# Designing a minibinder against the helical face of a plant DNA-binding protein

Target sequence: MADPELEAIRQRRMQELMAQHGVGGSGGKQQNPEQQRANEDAKREAEERRQMMLSQILSAEARERIARIALVKPEKAKGVEDVILKAAQMGQIAEKVSEERLISLLEQINNQTTKQTKVTIHRRRSVLDDDD

Starting binder sequence: SAKEDILWATLAIALAALWQFDDDDGDDDGGPTEVPAATVVPDGNGNFRVEEEEVPFKNRDELIDHAARTFQEATSLIRSQ

Co-folded model of the target and the binder:
């Protein structure tokens, strides 16, 4: 389907992305409505892609577990998503992550963050710590 | 499965470090925050193990990039061995 209006919009979006990468001037406050819409579309597309990848990488139950964590600690849930997304984008996660695998991962994370006060890390005794 | 367990252990260490990084919100000298970082090394018997070393990171993006690179290296190492 060679709609010329659609083609022009697509080309303009491509040029907008190139300007953001090659020329650091598109961050100005005087953005045309077309540039502002392109920025909003790029953010929306990135968020939709993020959610699509998460749904392909994680089972539905695993996604629900992360969403519940996000209600309480949104920054921590985002961190989990970011690392899993990056690993999957590099092709390192070949199989869908089940809820059981995710729960085990979260348990290990919680245990390590709290166990660090219980369990002495015996590899390198670098005692540079940041106590409260 | 053992291979997957090692990769997932590497992820767990990186995520725990990220959560520790977020809790430590840069309230000290404004210098880098040292958090545990994982490395997968061969055991010499066709197995692998995870080593932890505290590594200074200035921000979350550095930690996430390091974690992703570590996973990539670990995957390549496990596949080649």
């Amino acid at each position: 389907m060679a709609d010329p209006e659609l083609e022009a919009i697509r080309q303009r979006r491509m040029q907008e992305l190139m300007a953001q990468h090659g020329v650091g001037g598109s961050g100005g406050k005087q953005q045309n409505p077309e540039q502002q819409r392109a920025n909003e579309d790029a953010k929306r597309e990135a968020e939709e892609r993020r959610q699509m990848m998460l749904s392909q990488i994680l089972s539905a139950e695993a996604r629900e577990r992360i969403a519940r964590i996000a209600l309480v600690k949104p920054e921590k849930a985002k961190g989990v998503e970011d690392v899993i997304l990056k690993a999957a984008q590099m092709g390192q996660i070949a199989e869908k992550v089940s809820e059981e695998r995710l729960i085990s991962l979260l348990e290990q994370i919680n245990n390590q963050t709290t166990k660090q006060t219980k369990v002495t890390i015996h590899r390198r005794r670098s005692v540079l710590d940041d106590d409260d | 499965s053992a291979k997957e367990d090692i990769l997932w252990a590497t992820l767990a260490i990186a995520l725990a470090a990220l959560w520790q990084f977020d809790d430590d919100d840069g309230d000290d000298d404004g210098g880098p925050t040292e958090v545990p970082a994982a490395t997968v090394v061969p055991d010499g018997n066709g197995n692998f193990r995870v080593e932890e070393e505290e590594v200074p990171f200035k921000n979350r993006d550095e930690l996430i990039d390091h974690a992703a690179r570590t996973f990539q290296e670990a995957t390549s190492l496990i596949r080649s061995q």

The target was a double-stranded DNA-binding protein from flowering plants (Mesangiospermae), possibly a single domain of it. The site was mostly helical, with the hydrophobic V80, V83, I84, A87, L105 and I109 among polar residues such as K76, D82, K86, R101 and Q112. The 81-residue minibinder laid its first helix against the target's V80, V83, L105 and I109, and its second along the stretch from D82 to Q92.

All structures and binding effects described here came from computation, not experiment. Each design was made from the best one so far, called the parent, and compared with it. Changes always refer to binder residues.

## The middle of helix 1 and the face of helix 2

Design 1 combined L15I with D27E. L15, in helix 1, lay against the target's V80, V83, L105 and I109, while the loop residue D27 had no lasting contact. Predicted affinity rose, and this design became the parent. I15 touched the same residues and E27 stayed free, so the contacts did not explain the gain. Isoleucine branches closer to the backbone and may have fitted this hydrophobic patch better.

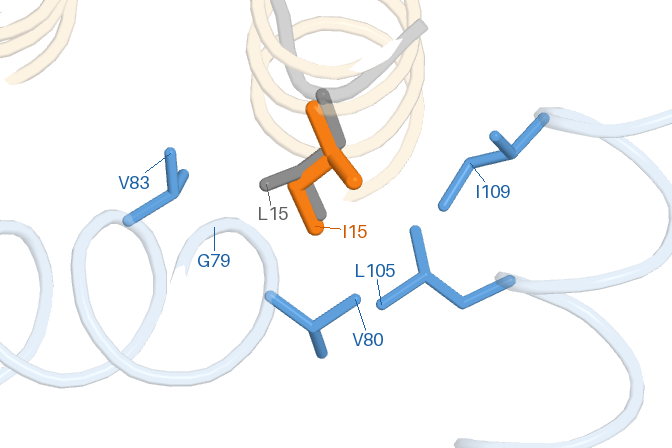
L15I beside target G79, V80, V83, L105 and I109, with the old side chain gray, the new one orange and target residues blue. Here and below, any dashes link polar atoms that lie close in one sampled model; some don't hold up in repeat predictions, and the text doesn't count them.

Design 2 carried Q20E and F71E. Q20 in helix 1 had grazed target Q116, and F71 in helix 2 had rested on target V83, A87 and Q92. The pair was predicted to be neutral, so the parent stayed. E20 lost contact and E71 kept only Q92. The binder repositioned, giving up the hydrogen bond from its E52 to target Q112 but bringing its I6 against target I121, which may have compensated.

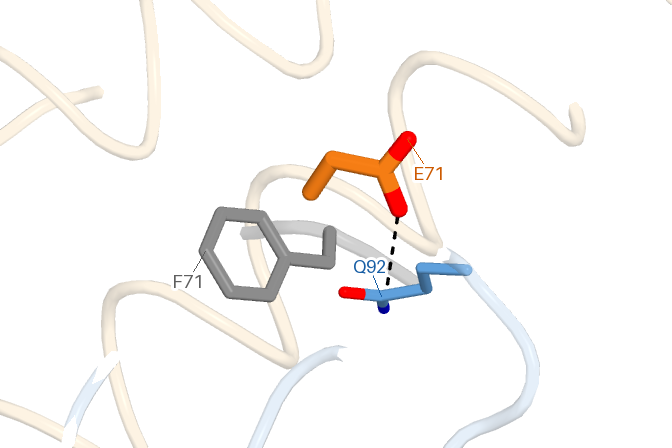
F71E near target Q92, with the old binder superimposed on the new pose.

Design 3 tested I15V and E52Q. I15 sat on the hydrophobic patch, and E52, in strand 2, hydrogen-bonded to target Q112. Predicted affinity was essentially unchanged, and neither change was kept. The shorter V15 no longer reached target L105 but held V80, V83 and I109, while Q52 bonded to both Q112 and Q116. Valine apparently covered enough of the patch, or the added polar contact offset its loss.

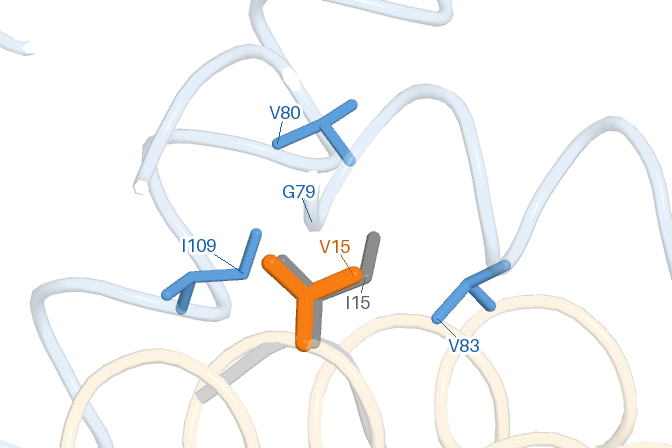
I15V with target G79, V80, V83 and I109, the old binder overlaid on the new pose.

In design 4, A14I and I15A in helix 1 accompanied I64Y in helix 2. A14 had touched target V83, I15 the hydrophobic patch, and I64 target D82 and K86. The design was predicted to bind far more weakly and was dropped. I14 still met V83, and Y64 added a hydrogen bond to D82, but A15 retained only I109. The binder's A68 also lost target K86. A methyl group probably left the patch underfilled, although I15A was not tested alone.

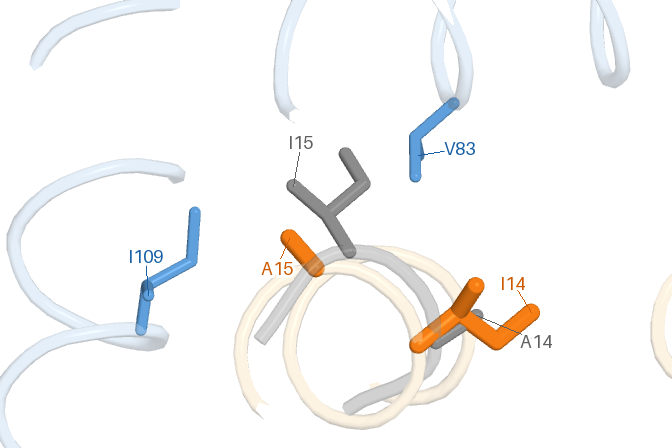
I15A and A14I near target V83 and I109, with the old binder placed on the new pose.

## The polar rim and the far half of helix 1

Design 5 brought together D24N, E34P and R60Y. Neither D24, in a loop, nor E34, in strand 1, held the target. R60, in helix 2, formed a salt bridge with target D82 while lying near the like-charged K78. Predicted affinity fell, and the parent was retained. Y60 lay against D82 and hydrogen-bonded to it, N24 and P34 made no contact, and the binder moved on the site. Losing the ion pair may have mattered, but so might placing proline, which lacks a backbone NH, in a strand.

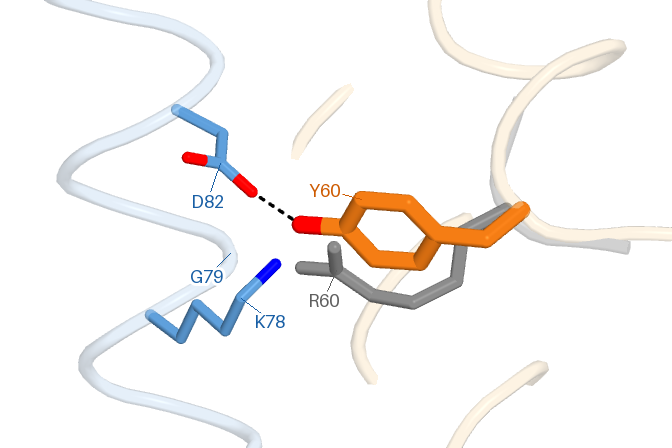
R60Y beside target K78, G79 and D82, with the old binder aligned to the new pose.

Design 6 paired Q20E with E34R, replacing a glutamine that brushed target Q116 and a glutamate with no stable contact. These changes were expected to leave affinity about the same and were not adopted. Neither new residue engaged the target. As in design 2, the bond from binder E52 to target Q112 disappeared, suggesting that it was dispensable.

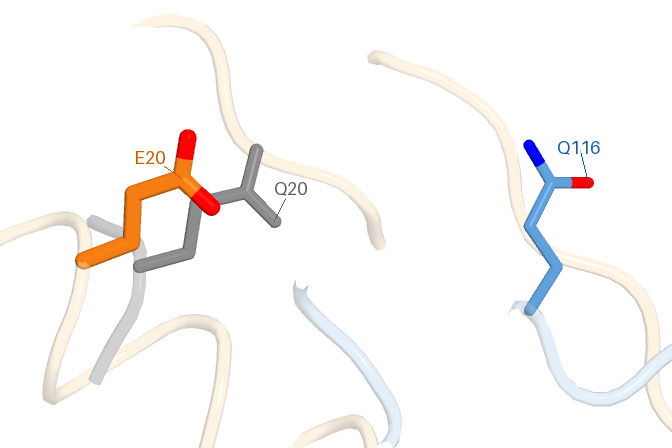
Q20E and target Q116.

Design 7 introduced A16P and E52Q. Both old residues met target Q112, A16 through packing and E52 through its hydrogen bond. This combination was expected to reduce affinity and was set aside. P16 touched target I109 and T113 instead, and Q52 only skimmed Q112. Binder D23 lost its salt bridge to target K76, and I64 lost target D82. Since E52Q had been tolerated in design 3, proline's disruption of helix 1 was the likelier cause.

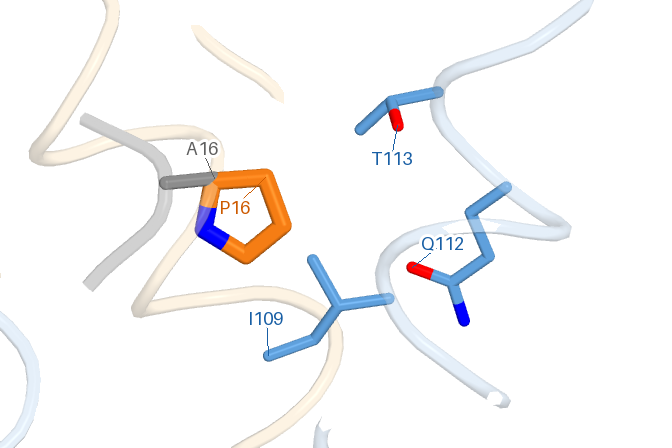
A16P among target I109, Q112 and T113.

Design 8 changed helix 2 with F71M and T75R. F71 had contacted target V83, A87 and Q92, and T75 had hydrogen-bonded to Q92. Predicted affinity held steady, leaving the parent in place. M71 kept A87 and Q92, whereas R75 lay only loosely near target M90, G91 and Q92. This edge seemed to need neither the aromatic ring nor the threonine's bond.

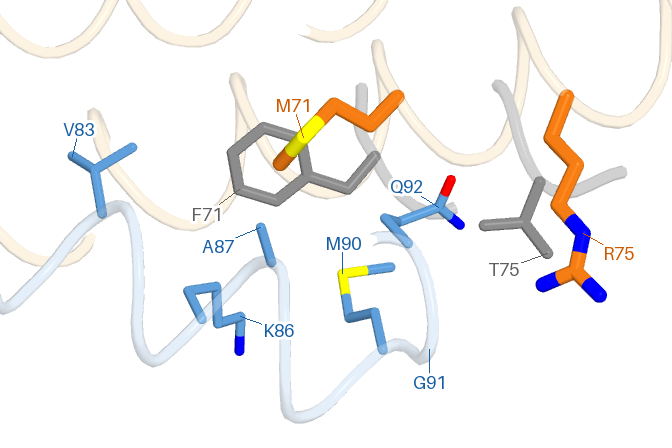
F71M and T75R with target V83, K86, A87, M90, G91 and Q92.

Design 9 combined A12T, W19S and Q72F. In helix 1, A12 touched target Q108, while W19 hydrogen-bonded to the backbone of target K76 and lay against K76, V80, L106 and I109. In helix 2, Q72 met target M90. Predicted affinity decreased sharply, and the design was discarded. The binder could not be placed reliably, so its new contacts were unknown. Serine may have removed too much nonpolar surface, or threonine may have crowded position 12.

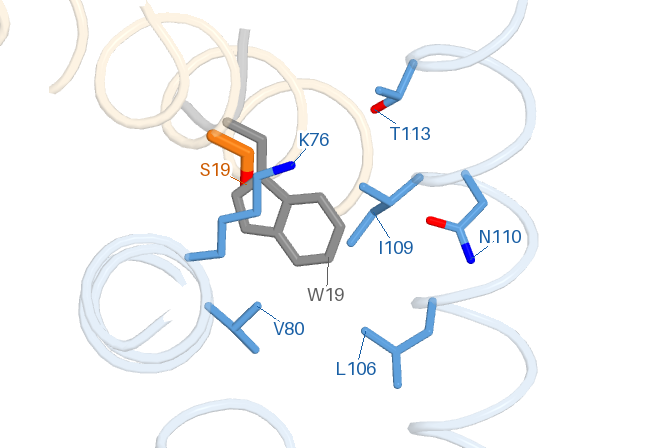
W19S near target K76, V80, L106, I109, N110 and T113, with the variant laid onto the parent's pose.

## The start of helix 1 and its partners

Design 10 joined E4D to R60Y. E4 formed a salt bridge with target R101, though it lay close to the acidic E95, and R60 paired with target D82. The changes were predicted to be deleterious and were not carried forward. D4 scarcely reached R101, Y60 hydrogen-bonded to D82, and binder I64 lost contact with D82. Aspartate kept the charge but, one methylene shorter, probably lacked the reach for the bridge.

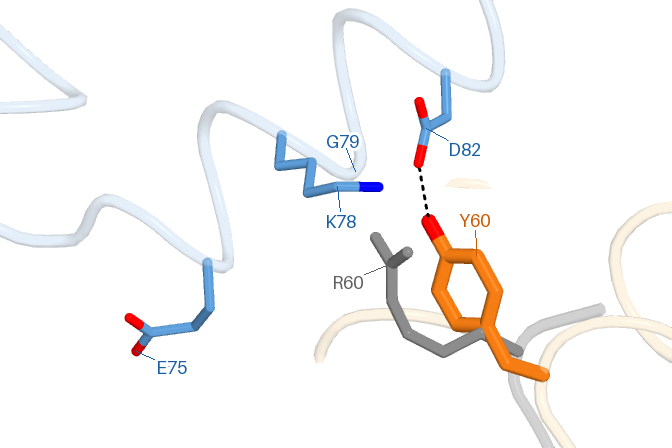
R60Y with target E75, K78, G79 and D82.

Design 11 carried E4Q and A68Q, replacing the partner of target R101 and a helix 2 alanine that rested on target K86. It was predicted to bind more weakly, so the parent stood. Q4 made only glancing contact with target A94 and R101, and Q68 met M90 instead of K86. Glutamine has glutamate's length without its charge, which suggested that reach alone was insufficient, though A68Q may have contributed.

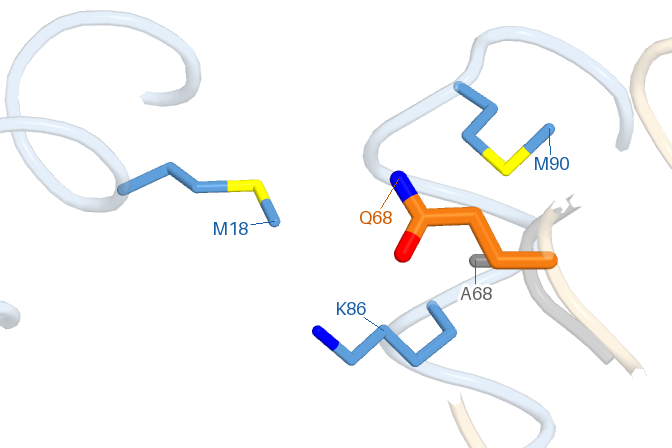
A68Q with target M18, K86 and M90.

Design 12 tested E4L and L18I, both in helix 1. E4 had its bridge to target R101, and L18 covered target G79 and V83. Predicted affinity decreased, and both changes were left behind. L4 had no persistent contact, and I18 kept V83 but lost G79. Leucine could not pair with arginine, and isoleucine may have been poorly shaped to cover the flat surface at a glycine.

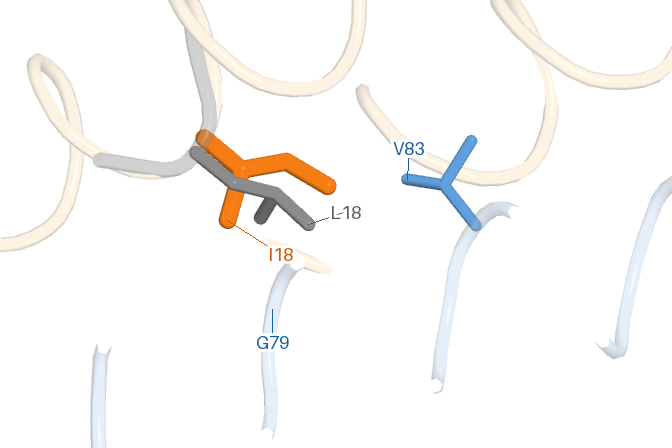
L18I beside target G79 and V83.

## Along the length of helix 1

Design 13 made the changes L11M and D24L. L11 only brushed target V83, A87 and L105, and D24 had no stable contact. The pair was expected to enhance affinity and became the new parent, retaining I15 and E27. M11 settled against target V83, I84 and A87, while L24 remained unengaged. Methionine's longer, flexible chain plausibly reached nonpolar surface that leucine had missed, though an indirect effect of D24L remained possible.

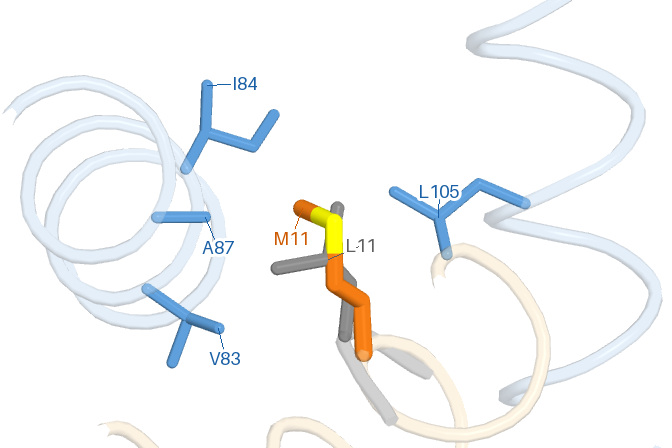
L11M among target V83, I84, A87 and L105.

Design 14 enlarged a row of alanines through A9L, A12V and A16M. A9 had grazed target Q108, A12 had rested on it, and A16 had touched target Q112. Predicted affinity fell, and the alanines were kept. L9 reached target V119, V12 met L105, Q108, I109 and Q112, and M16 met I109 and Q112, but the binder was displaced. Broader contact did not help, perhaps because bulk prevented the helices from sitting close together.

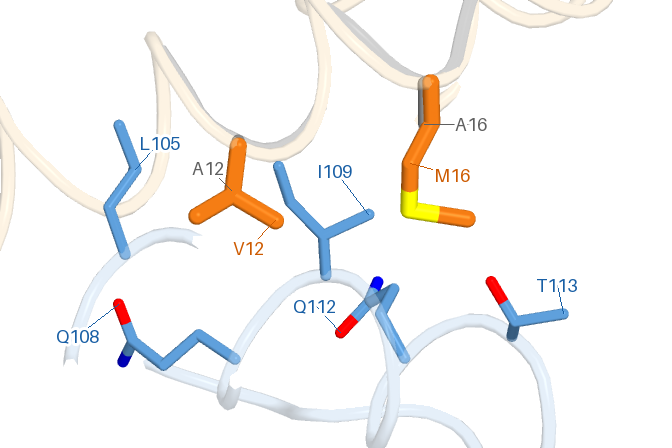
A12V and A16M with target L105, Q108, I109, Q112 and T113, the old binder superimposed on the new pose.

Design 15 combined W19M, D22N and F71M. W19 bonded to the backbone of target K76 and touched K76, V80 and I109. The loop residue D22 lay loosely by target E75, and F71 rested on target A87. This design was predicted to bind more tightly and took over as parent. M19 kept only packing against K76, N22 made no contact, and M71 met A87 and Q92. Binder I15 gained target G79, while M11 lost target I84 and D23 lost its bridge to K76. These contacts gave no clear explanation. Removing an acid near E75 may have eased repulsion, or methionine at 19 may have let the helix settle.

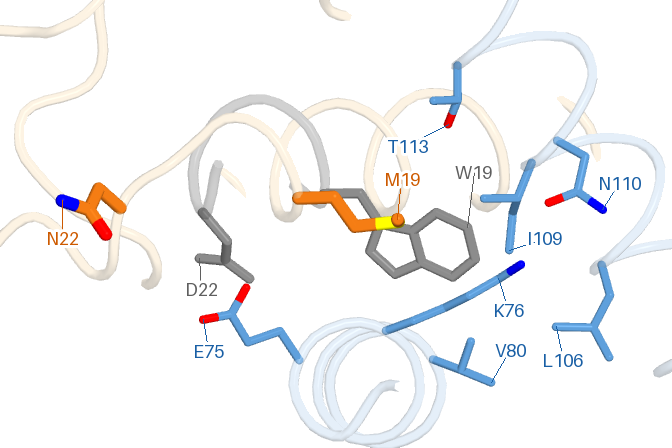
W19M and D22N with target E75, K76, V80, L106, I109, N110 and T113.

## Around the target's glutamines and D82

Design 16 introduced I13N in helix 1 and P36Y in strand 1. I13 had lain against target Q112, and P36 against target Q116. Predicted affinity fell steeply, so the parent remained. N13 kept Q112 and hydrogen-bonded to it, but Y36 scarcely met Q116. Binder E52 lost its bond to Q112 and M71 lost target Q92, although M11 regained I84. A polar bond may have been a poor trade for snug nonpolar packing, or the changes may have disturbed the binder's fold.

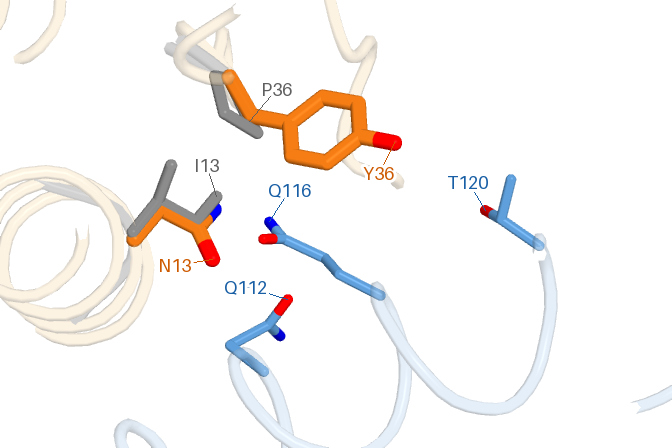
I13N and P36Y near target Q112, Q116 and T120.

Design 17 paired Q20K with R60Y. In this parent, Q20 hydrogen-bonded to target Q116, and R60 still bridged to target D82. Predicted affinity showed no real change, and the design was not adopted. K20 bonded to target T120 instead, Y60 lay against D82 and bonded to it, and neighbouring contacts rearranged. R60's bridge was therefore replaceable here, so the predicted losses in designs 5 and 10 could have come from the accompanying changes.

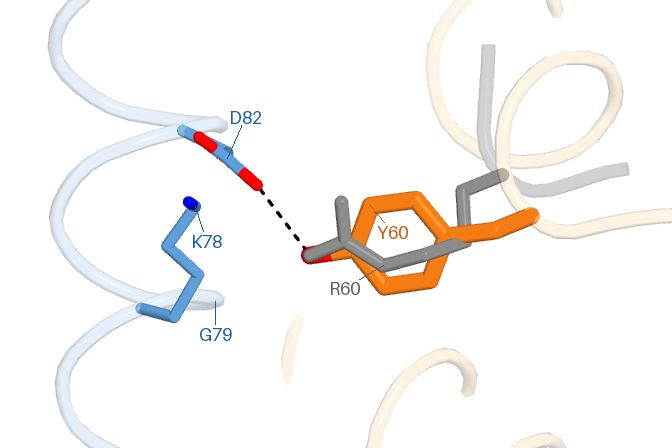
R60Y alongside target K78, G79 and D82.

## The whole interface

Design 15 was the best overall. It carried L11M, L15I, W19M, D22N, D24L, D27E and F71M, had a confidently modelled interface, and was predicted to bind far more tightly than the starting binder.

Final binder sequence: SAKEDILWATMAIAIAALMQFNDLDGEDDGGPTEVPAATVVPDGNGNFRVEEEEVPFKNRDELIDHAARTMQEATSLIRSQ

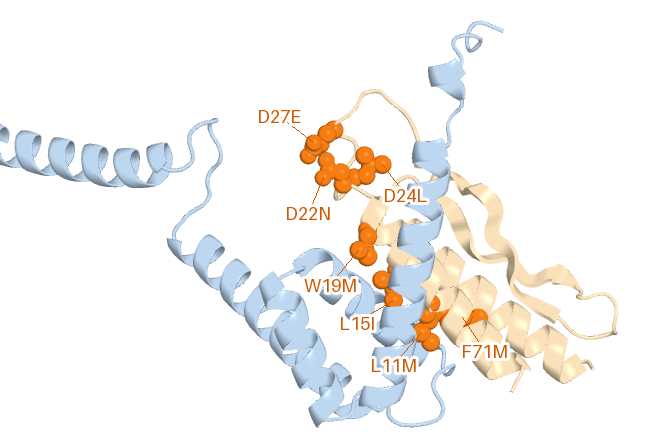
The final complex, with the target pale blue, the binder pale orange and side chains that differ from the start as orange spheres.

Because changes came in groups, preferences at single positions remained inferences. The predictions favored a hydrophobic helix 1 over the target's V80, V83, A87, L105 and I109, with isoleucine at binder position 15, methionine at 11 and leucine at 18. Valine was tolerated at 15, but alanine appeared too small. Position 19 accepted methionine and did not require tryptophan's hydrogen bond. W8, against target V97, R101 and L105, was never varied.

Near target Q108 and Q112, the predictions favored small alanines at binder positions 12 and 16, with I13 and P36 retained against target Q112 and Q116. Glutamate at position 4 appeared to supply both the length and the charge needed for target R101. On helix 2, the favored design kept R60, I64, D65 and A68 facing target D82 and K86, while positions 71 and 75, like 20 elsewhere, were more permissive.

The predictions argued against proline within helix 1, added bulk along its alanine face, serine at 19, asparagine at 13 together with tyrosine at 36, and any tested replacement of E4.